# Redesigning an antibody Fv against an anti-anti-sigma factor

The target was an anti-anti-sigma factor from Streptomycetaceae, or possibly one domain of it.

Target sequence: MPTPNADRPLRITTLTTPTPARVLHLAGEADYTSHHQLRMALAAALHDRPPLLVLDLSDLEFCDSTFLAELFRARSKAPGVPLVLATPGPQVRRLLDITGADQILTVTDSVPAAIEHHVMHIPEQHKHSTGDQLEP

Starting Fv: VH: QVKLVESGGGVVQPGRSLRLSCEASGFPFSIFNMHWVRQAPGKGLEWVAVIKEFTGKKYYADSVKGRFTISRDNSKNTVFMQMDSLRAEDTAVYYCHRAPLVPELTPAYWGQGTLVTVSS VL: DIQMTQSPSTLSASVGDRVTITCRASQSVDDYLAWYQQKAGKAPKLLIYKASSLQSGVPSRFSGSGSETDFTLTISSLQPDDVATYYCQQNDYYPLTFGQGTKVEIK

Structure prediction before any mutation:
């Protein structure tokens, strides 16, 4: 029986949106003590293969390598469903940058931007983050 | 290029202590979980311990819990293992191991190992 | 603790043979299962992660399958370079645990 993190337990909420995109809001801390909770939530969110899964990370205060492992696992289990991370805080963004995970996972500044990013589809030749629309 | 170099192995009598070190280079050490894995002569691999990146939480195999202590010094890119109350069954090559974080980008790496022999 | 049981302990086959090694976990580890190759006198090398994903640089004759409790490593056409001991490891629960190993030899 895992002991929950008494300080800032991970909380995961499905947000209702007017679009078919699935949005999960993550709050608190995501580490080993919560990784099975996260795994189950991602599996449930991906079960019916929505056209897009967005993780709203605006209230996620901390994550570690266990969080990244669960994201990559979920992505590989549902390869036809784009996974986008919206609004990561400074600690989460630093982990994504240092590990290079942001080279594989799409990160946006907001949930609406995640939805817009999916619609616009990034070409294979996308090599920068400036928003330059003409890629060879 | 990733390197992991273990040191501190040797021959000791039962009940004595040793401290292993593993010096890391070529990667951002502070964001990785670091592990010790051992292999007794002619035997299989046994996971021993891990120290987690940011929190420094530690987990141990039951066979060493209470006797071994893993630690890290991020300013020196080094992981340690203090081995107290050593027993003959602790005789093994001890590997420092960086498990994959993002397997496509941060694959697994192993040191060459350091031999610990506990004999009377 | 999760016990990992490999079968067989030793396997002898000819060059070109299909080789199958199995690994059973005492409880579900989802797909958090790795396969390692260890040649005599060397540190282990990761072959397969997440039960079926091939590590970069590993020959395509290696493949992994299975989930939950029953896993398989397959070498589609055994080569002399594949003489080694192979270990499965679950990495879903601490303590992490290895199987006892399978030694593969050429007849």
């Amino acid at each position: 029986m895992p002991t929950p993190n008494a300080d800032r337990p991970l909380r995961i909420t499905t947000l209702t949106t007017p679009t078919p995109a699935r949005v999960l809001h993550l709050a608190g801390e995501a580490d080993y003590t919560s990784h099975h909770q996260l795994r189950m939530a991602l599996a449930a969110a991906l079960h019916d293969r929505p056209p897009l899964l967005v993780l709203d990370l605006s209230d996620l205060e901390f994550c570690d390598s266990t969080f990244l492992a669960e994201l990559f696992r979920a992505r590989s289990k549902a390869p036809g469903v784009p996974l986008v991370l919206a609004t990561p805080g400074p600690q989460v963004r630093r982990l994504l940058d240092i590990t290079g995970a942001d080279q594989i996972l799409t990160v946006t500044d907001s949930v609406p931007a995640a939805i817009e990013h999916h619609v616009m589809h990034i070409p294979e030749q996308h090599k920068h983050s400036t928003g330059d629309q003409l890629e060879p | 290029q990733v390197k992991l170099v273990e040191s501190g192995g040797g021959v000791v009598q039962p009940g004595r202590s040793l401290r292993l070190s593993c010096e890391a280079s070529g990667f951002p050490f502070s964001i990785f979980n670091m592990h010790w894995v051992r292999q007794a002569p002619g035997k299989g691999l046994e996971w021993v311990a891990v120290i987690k990146e940011f929190t420094g939480k530690k987990y141990y195999a039951d066979s060493v819990k209470g006797r071994f202590t893993i630690s890290r010094d991020n300013s020196k890119n080094t992981v340690f293992m203090q081995m107290d109350s050593l027993r003959a069954e602790d005789t093994a090559v001890y590997y420092c191991h960086r498990a994959p974080l993002v397997p496509e980008l941060t694959p697994a790496y192993w040191g060459q190992g350091t031999l610990v022999t506990v004999s009377s | 603790d999760i016990q990992m049981t490999q079968s067989p302990s030793t396997l002898s086959a000819s060059v070109g043979d299909r080789v199958t090694i199995t690994c059973r976990a005492s409880q579900s580890v989802d797909d958090y299962l790795a396969w390692y190759q260890q040649k005599a006198g060397k540190a282990p090398k990761l072959l397969i992660y997440k039960a079926s994903s091939l590590q970069s640089g590993v020959p395509s004759r290696f493949s992994g399958s299975g989930s939950e409790t029953d896993f398989t490593l397959t070498i589609s056409s055994l080569q002399p370079d594949d003489v080694a001991t192979y270990y499965c490891q679950q990495n879903d629960y601490y303590p992490l645990t290895f199987g006892q190993g399978t030694k593969v030899e050429i007849k």

The site was mostly helical. Target Phe62, Leu68, Phe72, Leu95 and Ile98 offered hydrophobic surface, while Tyr32, His35, His36, Arg39, Asp64, Ser65, Glu70, Arg73 and Lys77 supplied polar and charged groups.

Binder residues are marked HC (heavy chain) or LC (light chain) and numbered sequentially along each chain. All structures and outcomes here came from prediction, with no affinity measured. The starting Fv served as the first working design.

## 1. HC Tyr59 to Ser and LC Tyr32 to His

HC Tyr59 rested against target Tyr32. LC Tyr32 lay against target Arg39 and Arg73 and hydrogen-bonded to Glu70. With Ser and His in their places, predicted binding deteriorated sharply versus the working design.

No reliable pose emerged. The smaller side chains probably gave up useful aromatic packing, though neither change could be blamed individually. Both were dropped.

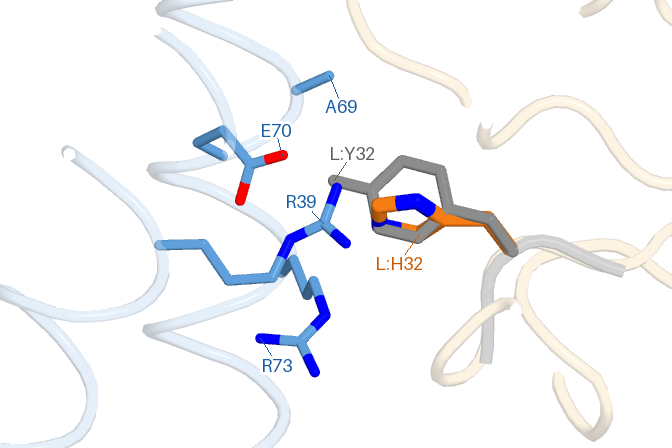
LC Tyr32 to His, laid onto the earlier pose, with the old side chain gray, the new one orange, and target Arg39, Ala69, Glu70 and Arg73 blue. In every panel, a dashed line is a polar contact in that particular model; the description keeps to bonds found in a majority of the models.

## 2. HC Ala99 to Glu

HC Ala99, in CDR-H3, made no consistent contact with the target. The Glu variant was predicted to engage the target more strongly than the working design did.

Glu99 only grazed target Ser65, but the pose shifted, bringing HC Val102 against target Thr99 and HC Pro103 against target Phe72. The benefit probably came from this reseating of the loop more than from the glutamate's own contact. The change was carried forward.

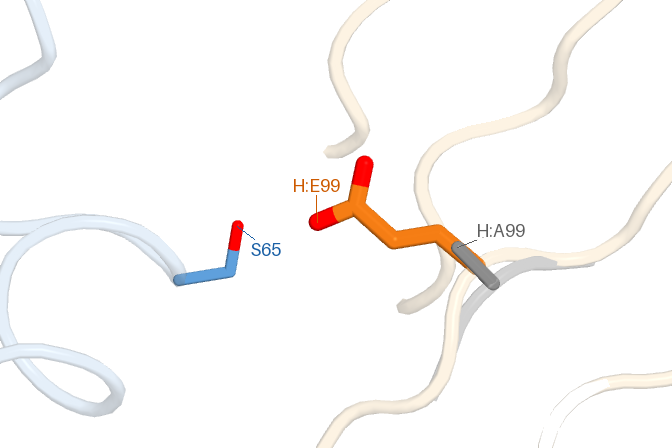
HC Ala99 to Glu, with target Ser65.

## 3. HC Lys58 to Arg

HC Lys58, in CDR-H2, had no regular partner on the target. Changing it to Arg rendered the binder far less potent in the prediction.

The variant could not be placed with confidence. The charge was conserved and no direct interaction was at stake, so the contacts did not explain the loss. Lys58 stayed.

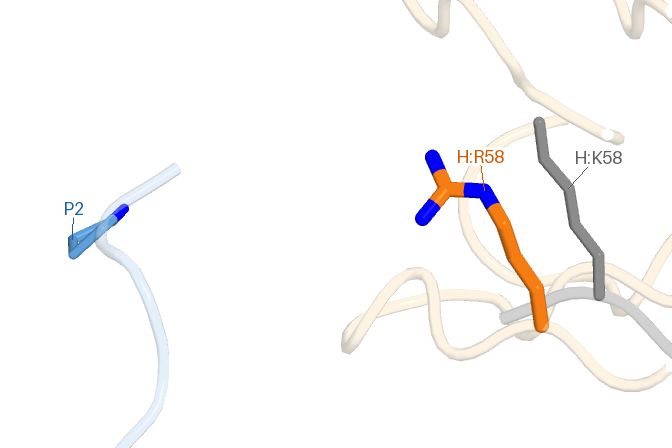
HC Lys58 to Arg, with target Pro2.

## 4. HC Glu53 to Leu

HC Glu53, in CDR-H2, hydrogen-bonded to the backbone and side chain of target Ser65 while sitting against the like-charged Asp64. With Leu there, modelled binding fell far below that of the working design.

No dependable pose was found. Leucine removed the possible repulsion, but its side chain cannot form hydrogen bonds, which suggested that the bonds to Ser65 outweighed the cost of the nearby acid. The change was discarded.

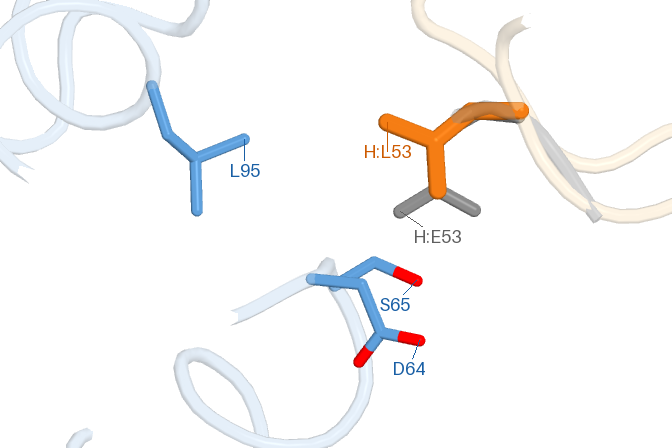
HC Glu53 to Leu, laid onto the earlier pose, with target Asp64, Ser65 and Leu95.

## 5. LC Asp92 to Gln

LC Asp92, in CDR-L3, formed a salt bridge with target Arg39, hydrogen-bonded to His35 and His36, and leaned on His36. Its backbone also bonded to His35. The Gln variant was expected to engage the target much less strongly than the working design did.

Its pose was uncertain. Glutamine is longer and neutral, and probably could not reproduce the fit of a short carboxylate among the histidines and arginine. Asp92 was retained.

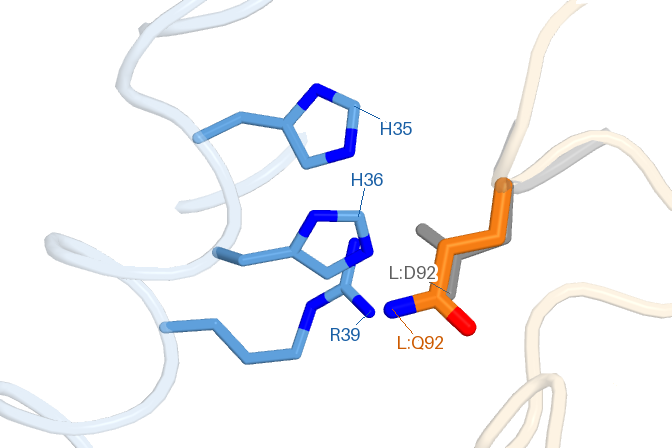
LC Asp92 to Gln, laid onto the earlier pose, with target His35, His36 and Arg39.

## 6. HC Pro103 to Leu

HC Pro103, in CDR-H3, sat against target Phe72. Replacing it with Leu made the computed binding far weaker.

Leucine still reached Phe72, but HC Val102 lost its contact with target Thr99, and HC Leu105 lost target Ile104. Proline restricts the backbone, so it may have held the loop in a shape that presented its neighbours to the target. The change was not kept.

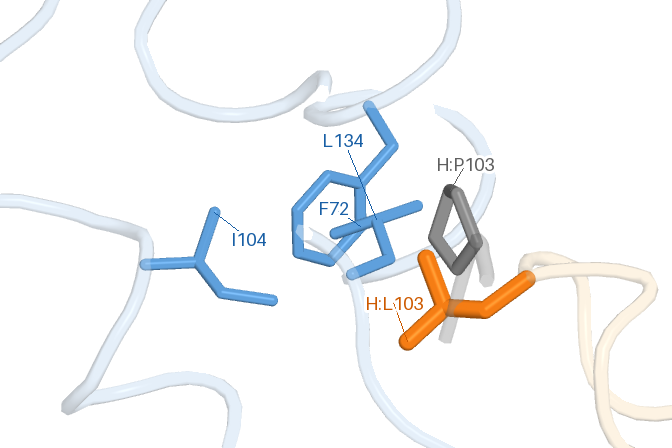
HC Pro103 to Leu, with target Phe72, Ile104 and Leu134.

## 7. HC Pro28 to Thr and HC Gly56 to Asp

HC Pro28, in CDR-H1, had touched target Ile98 in the starting Fv, but by now neither it nor HC Gly56, in CDR-H2, held a lasting contact. With Thr and Asp introduced together, predicted binding improved over the working design.

Thr28 just brushed Ile98, and Asp56 found no steady partner. These contacts did not account for the gain, and neither change could be credited alone. Both entered the working design.

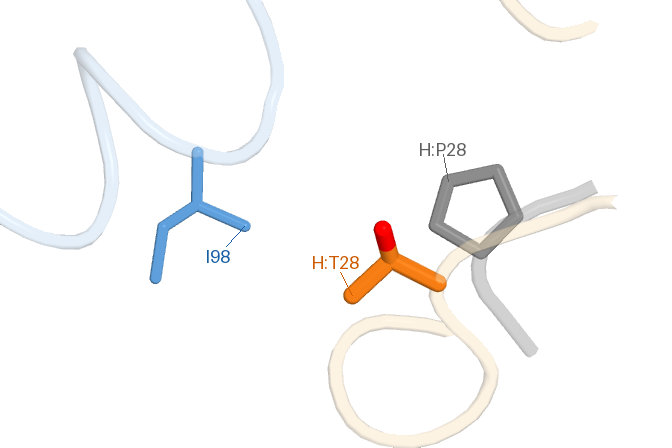
HC Pro28 to Thr, with target Ile98.

## 8. LC Asp92 to Phe

LC Asp92 still held its polar network with target His35, His36 and Arg39. In the model, the Phe variant engaged the target far less strongly than the working design did.

No convincing pose resulted. A bulky ring with neither charge nor hydrogen-bonding groups was probably a poor match for this polar patch. The working design was unchanged.

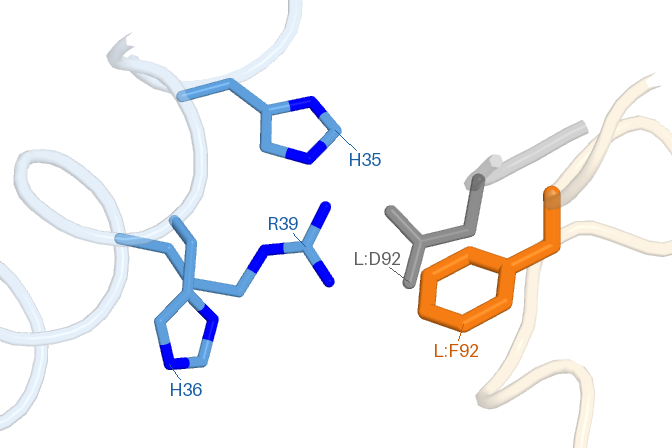
LC Asp92 to Phe, with target His35, His36 and Arg39.

## 9. LC Asp31 to Trp

LC Asp31, in CDR-L1, formed salt bridges with target Arg73 and Lys77. The change to Trp was predicted to render the binder less potent.

Tryptophan lay against target Arg73 and Ser76, without the salt bridges. Elsewhere, HC Val102 lost target Thr99 and Ala101, and HC Pro103 lost target Phe72. The new packing apparently could not repay the lost charge pairing and the loosening of CDR-H3. LC Asp31 stayed.

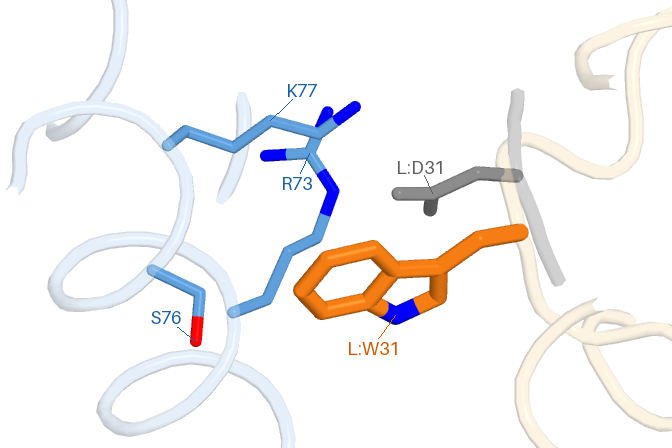
LC Asp31 to Trp, with target Arg73, Ser76 and Lys77.

## 10. HC Glu53 to Gln and HC Pro103 to Val

HC Glu53 touched and hydrogen-bonded to target Ser65, close to Asp64, while HC Pro103 rested on target Phe72. With Gln and Val substituted, computed binding deteriorated steeply versus the working design.

The variant had no trustworthy pose. The amide may have been a poorer partner for Ser65, or losing proline may have relaxed CDR-H3, but this round could not separate the effects. Neither change was kept.

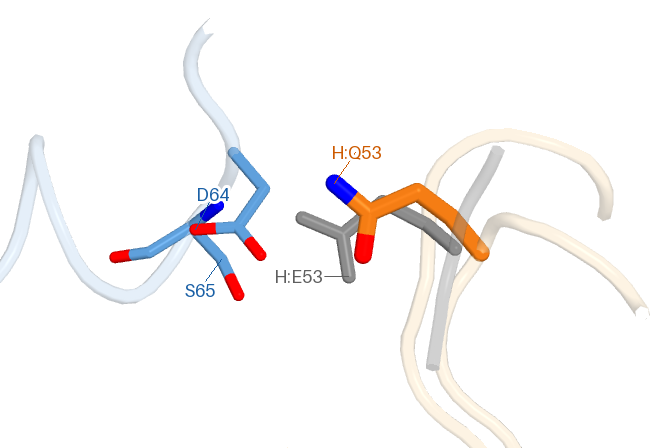
HC Glu53 to Gln, laid onto the earlier pose, with target Asp64 and Ser65.

## 11. HC Val102 to Pro

HC Val102, in CDR-H3, contacted target Phe72, Thr99 and Ala101. The Pro variant was predicted to engage the target more strongly than the working design did.

Pro102 settled against target Leu68, Ala69 and Phe72. HC Glu104 and HC Leu105 also reached Phe72, and Leu105 met target Ala101. In exchange, HC Ile31 left target Thr99, HC Leu101 left target Ser65, and HC Lys52 lost its hydrogen bond to target Thr66. Consecutive prolines plausibly stiffened the loop in a shape that wrapped Phe72 more fully. The change was carried forward.

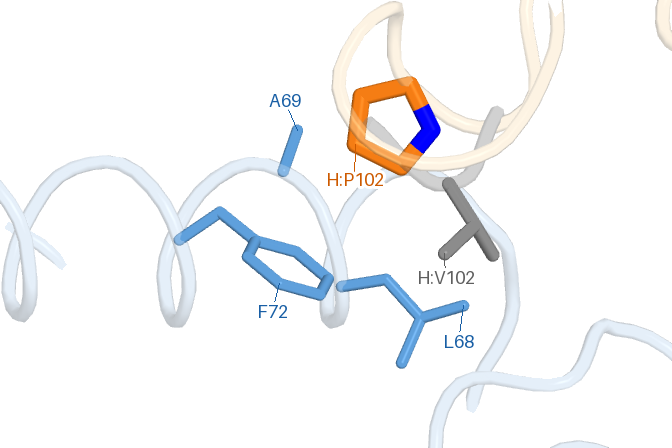
HC Val102 to Pro, with the old binder laid onto the new pose beside target Leu68, Ala69 and Phe72.

## 12. LC Asp92 to Glu

LC Asp92 now touched and hydrogen-bonded to target His36, paired with Arg39, and bonded to His35 through its own backbone. Lengthening it to Glu rendered the binder far less potent in the model.

Glutamate kept the backbone bond and the salt bridge, and LC Asp30 gained a salt bridge with target Arg73, but the His36 interactions disappeared. Charge alone seemed insufficient: the extra methylene probably carried the carboxylate out of position for His36. The change was dropped.

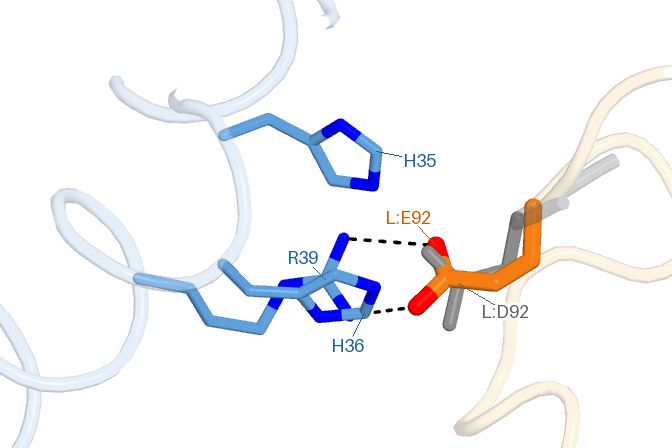
LC Asp92 to Glu, with target His35, His36 and Arg39.

## 13. LC Asp92 to Met

LC Asp92 had the same contacts with target His35, His36 and Arg39. With Met in its place, predicted binding dropped far below that of the working design.

The pose could not be established. Methionine is long and nonpolar, and its result, alongside those for Gln, Phe and Glu, suggested a need for both aspartate's short reach and its carboxylate. Asp92 remained.

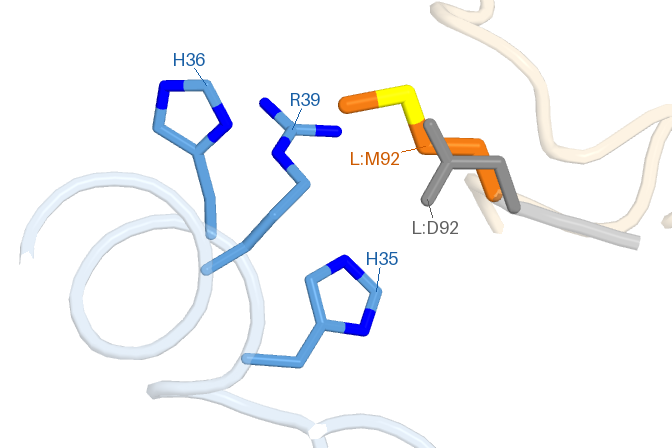
LC Asp92 to Met, with target His35, His36 and Arg39.

## 14. LC Tyr94 to Pro

LC Tyr94, in CDR-L3, lay against target Tyr32 and hydrogen-bonded to it through its own backbone. The Pro variant was computed to engage the target much less strongly than the working design did.

No reliable placement was obtained. Proline lacks both an aromatic ring and a backbone NH, so it may have removed the packing and the hydrogen bond together, or distorted the loop carrying LC Asp92. The change was discarded.

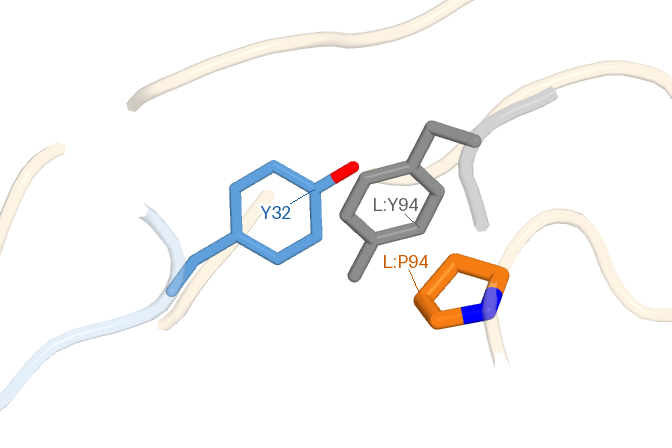
LC Tyr94 to Pro, with target Tyr32.

## The final design and what the target favored

The best design was the one from round 11, carrying HC Pro28 to Thr, Gly56 to Asp, Ala99 to Glu and Val102 to Pro, with the LC unchanged. Its predicted binding was far better than that of the starting Fv, and its interface was modelled with confidence.

Final Fv: VH: QVKLVESGGGVVQPGRSLRLSCEASGFTFSIFNMHWVRQAPGKGLEWVAVIKEFTDKKYYADSVKGRFTISRDNSKNTVFMQMDSLRAEDTAVYYCHREPLPPELTPAYWGQGTLVTVSS VL: DIQMTQSPSTLSASVGDRVTITCRASQSVDDYLAWYQQKAGKAPKLLIYKASSLQSGVPSRFSGSGSETDFTLTISSLQPDDVATYYCQQNDYYPLTFGQGTKVEIK

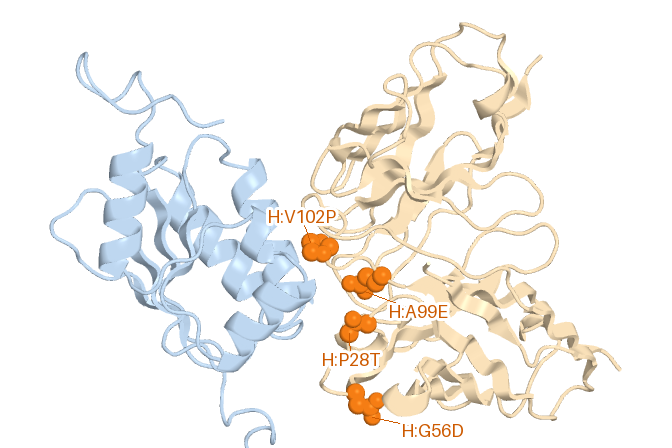
The whole final complex, with the target pale blue, the binder pale orange, and side chains that differ from the start as orange spheres.

On the LC, the predictions favored acids facing the target's basic residues: specifically Asp at position 92 for His35, His36 and Arg39, and Asp over Trp at position 31 for Arg73 and Lys77. LC Asp30, never varied, also paired with Arg39. Tyrosines at LC 94 and HC 59 met target Tyr32, and LC Tyr32 met target Arg39, Glu70 and Arg73, although HC 59 and LC 32 were only changed together.

On the HC, they favored a hydrogen-bonding Glu53 at target Ser65, despite nearby Asp64, and prolines at positions 102 and 103 shaping CDR-H3 around target Phe72. Glu99 appeared to help indirectly, while Thr28 and Asp56 were supported only as a pair. HC Ile31, Phe54, Leu101 and Leu105 supplied further hydrophobic contact but were not tested.

The predictions disfavored lengthening or neutralizing LC Asp92, trading the contacting acids for hydrophobic side chains, replacing HC Pro103, and putting proline at LC 94. Even the conservative HC Lys58 to Arg was costly. Overall, they favored preserving the LC's polar network and HC Glu53 while refining how CDR-H3 sat on the hydrophobic patch.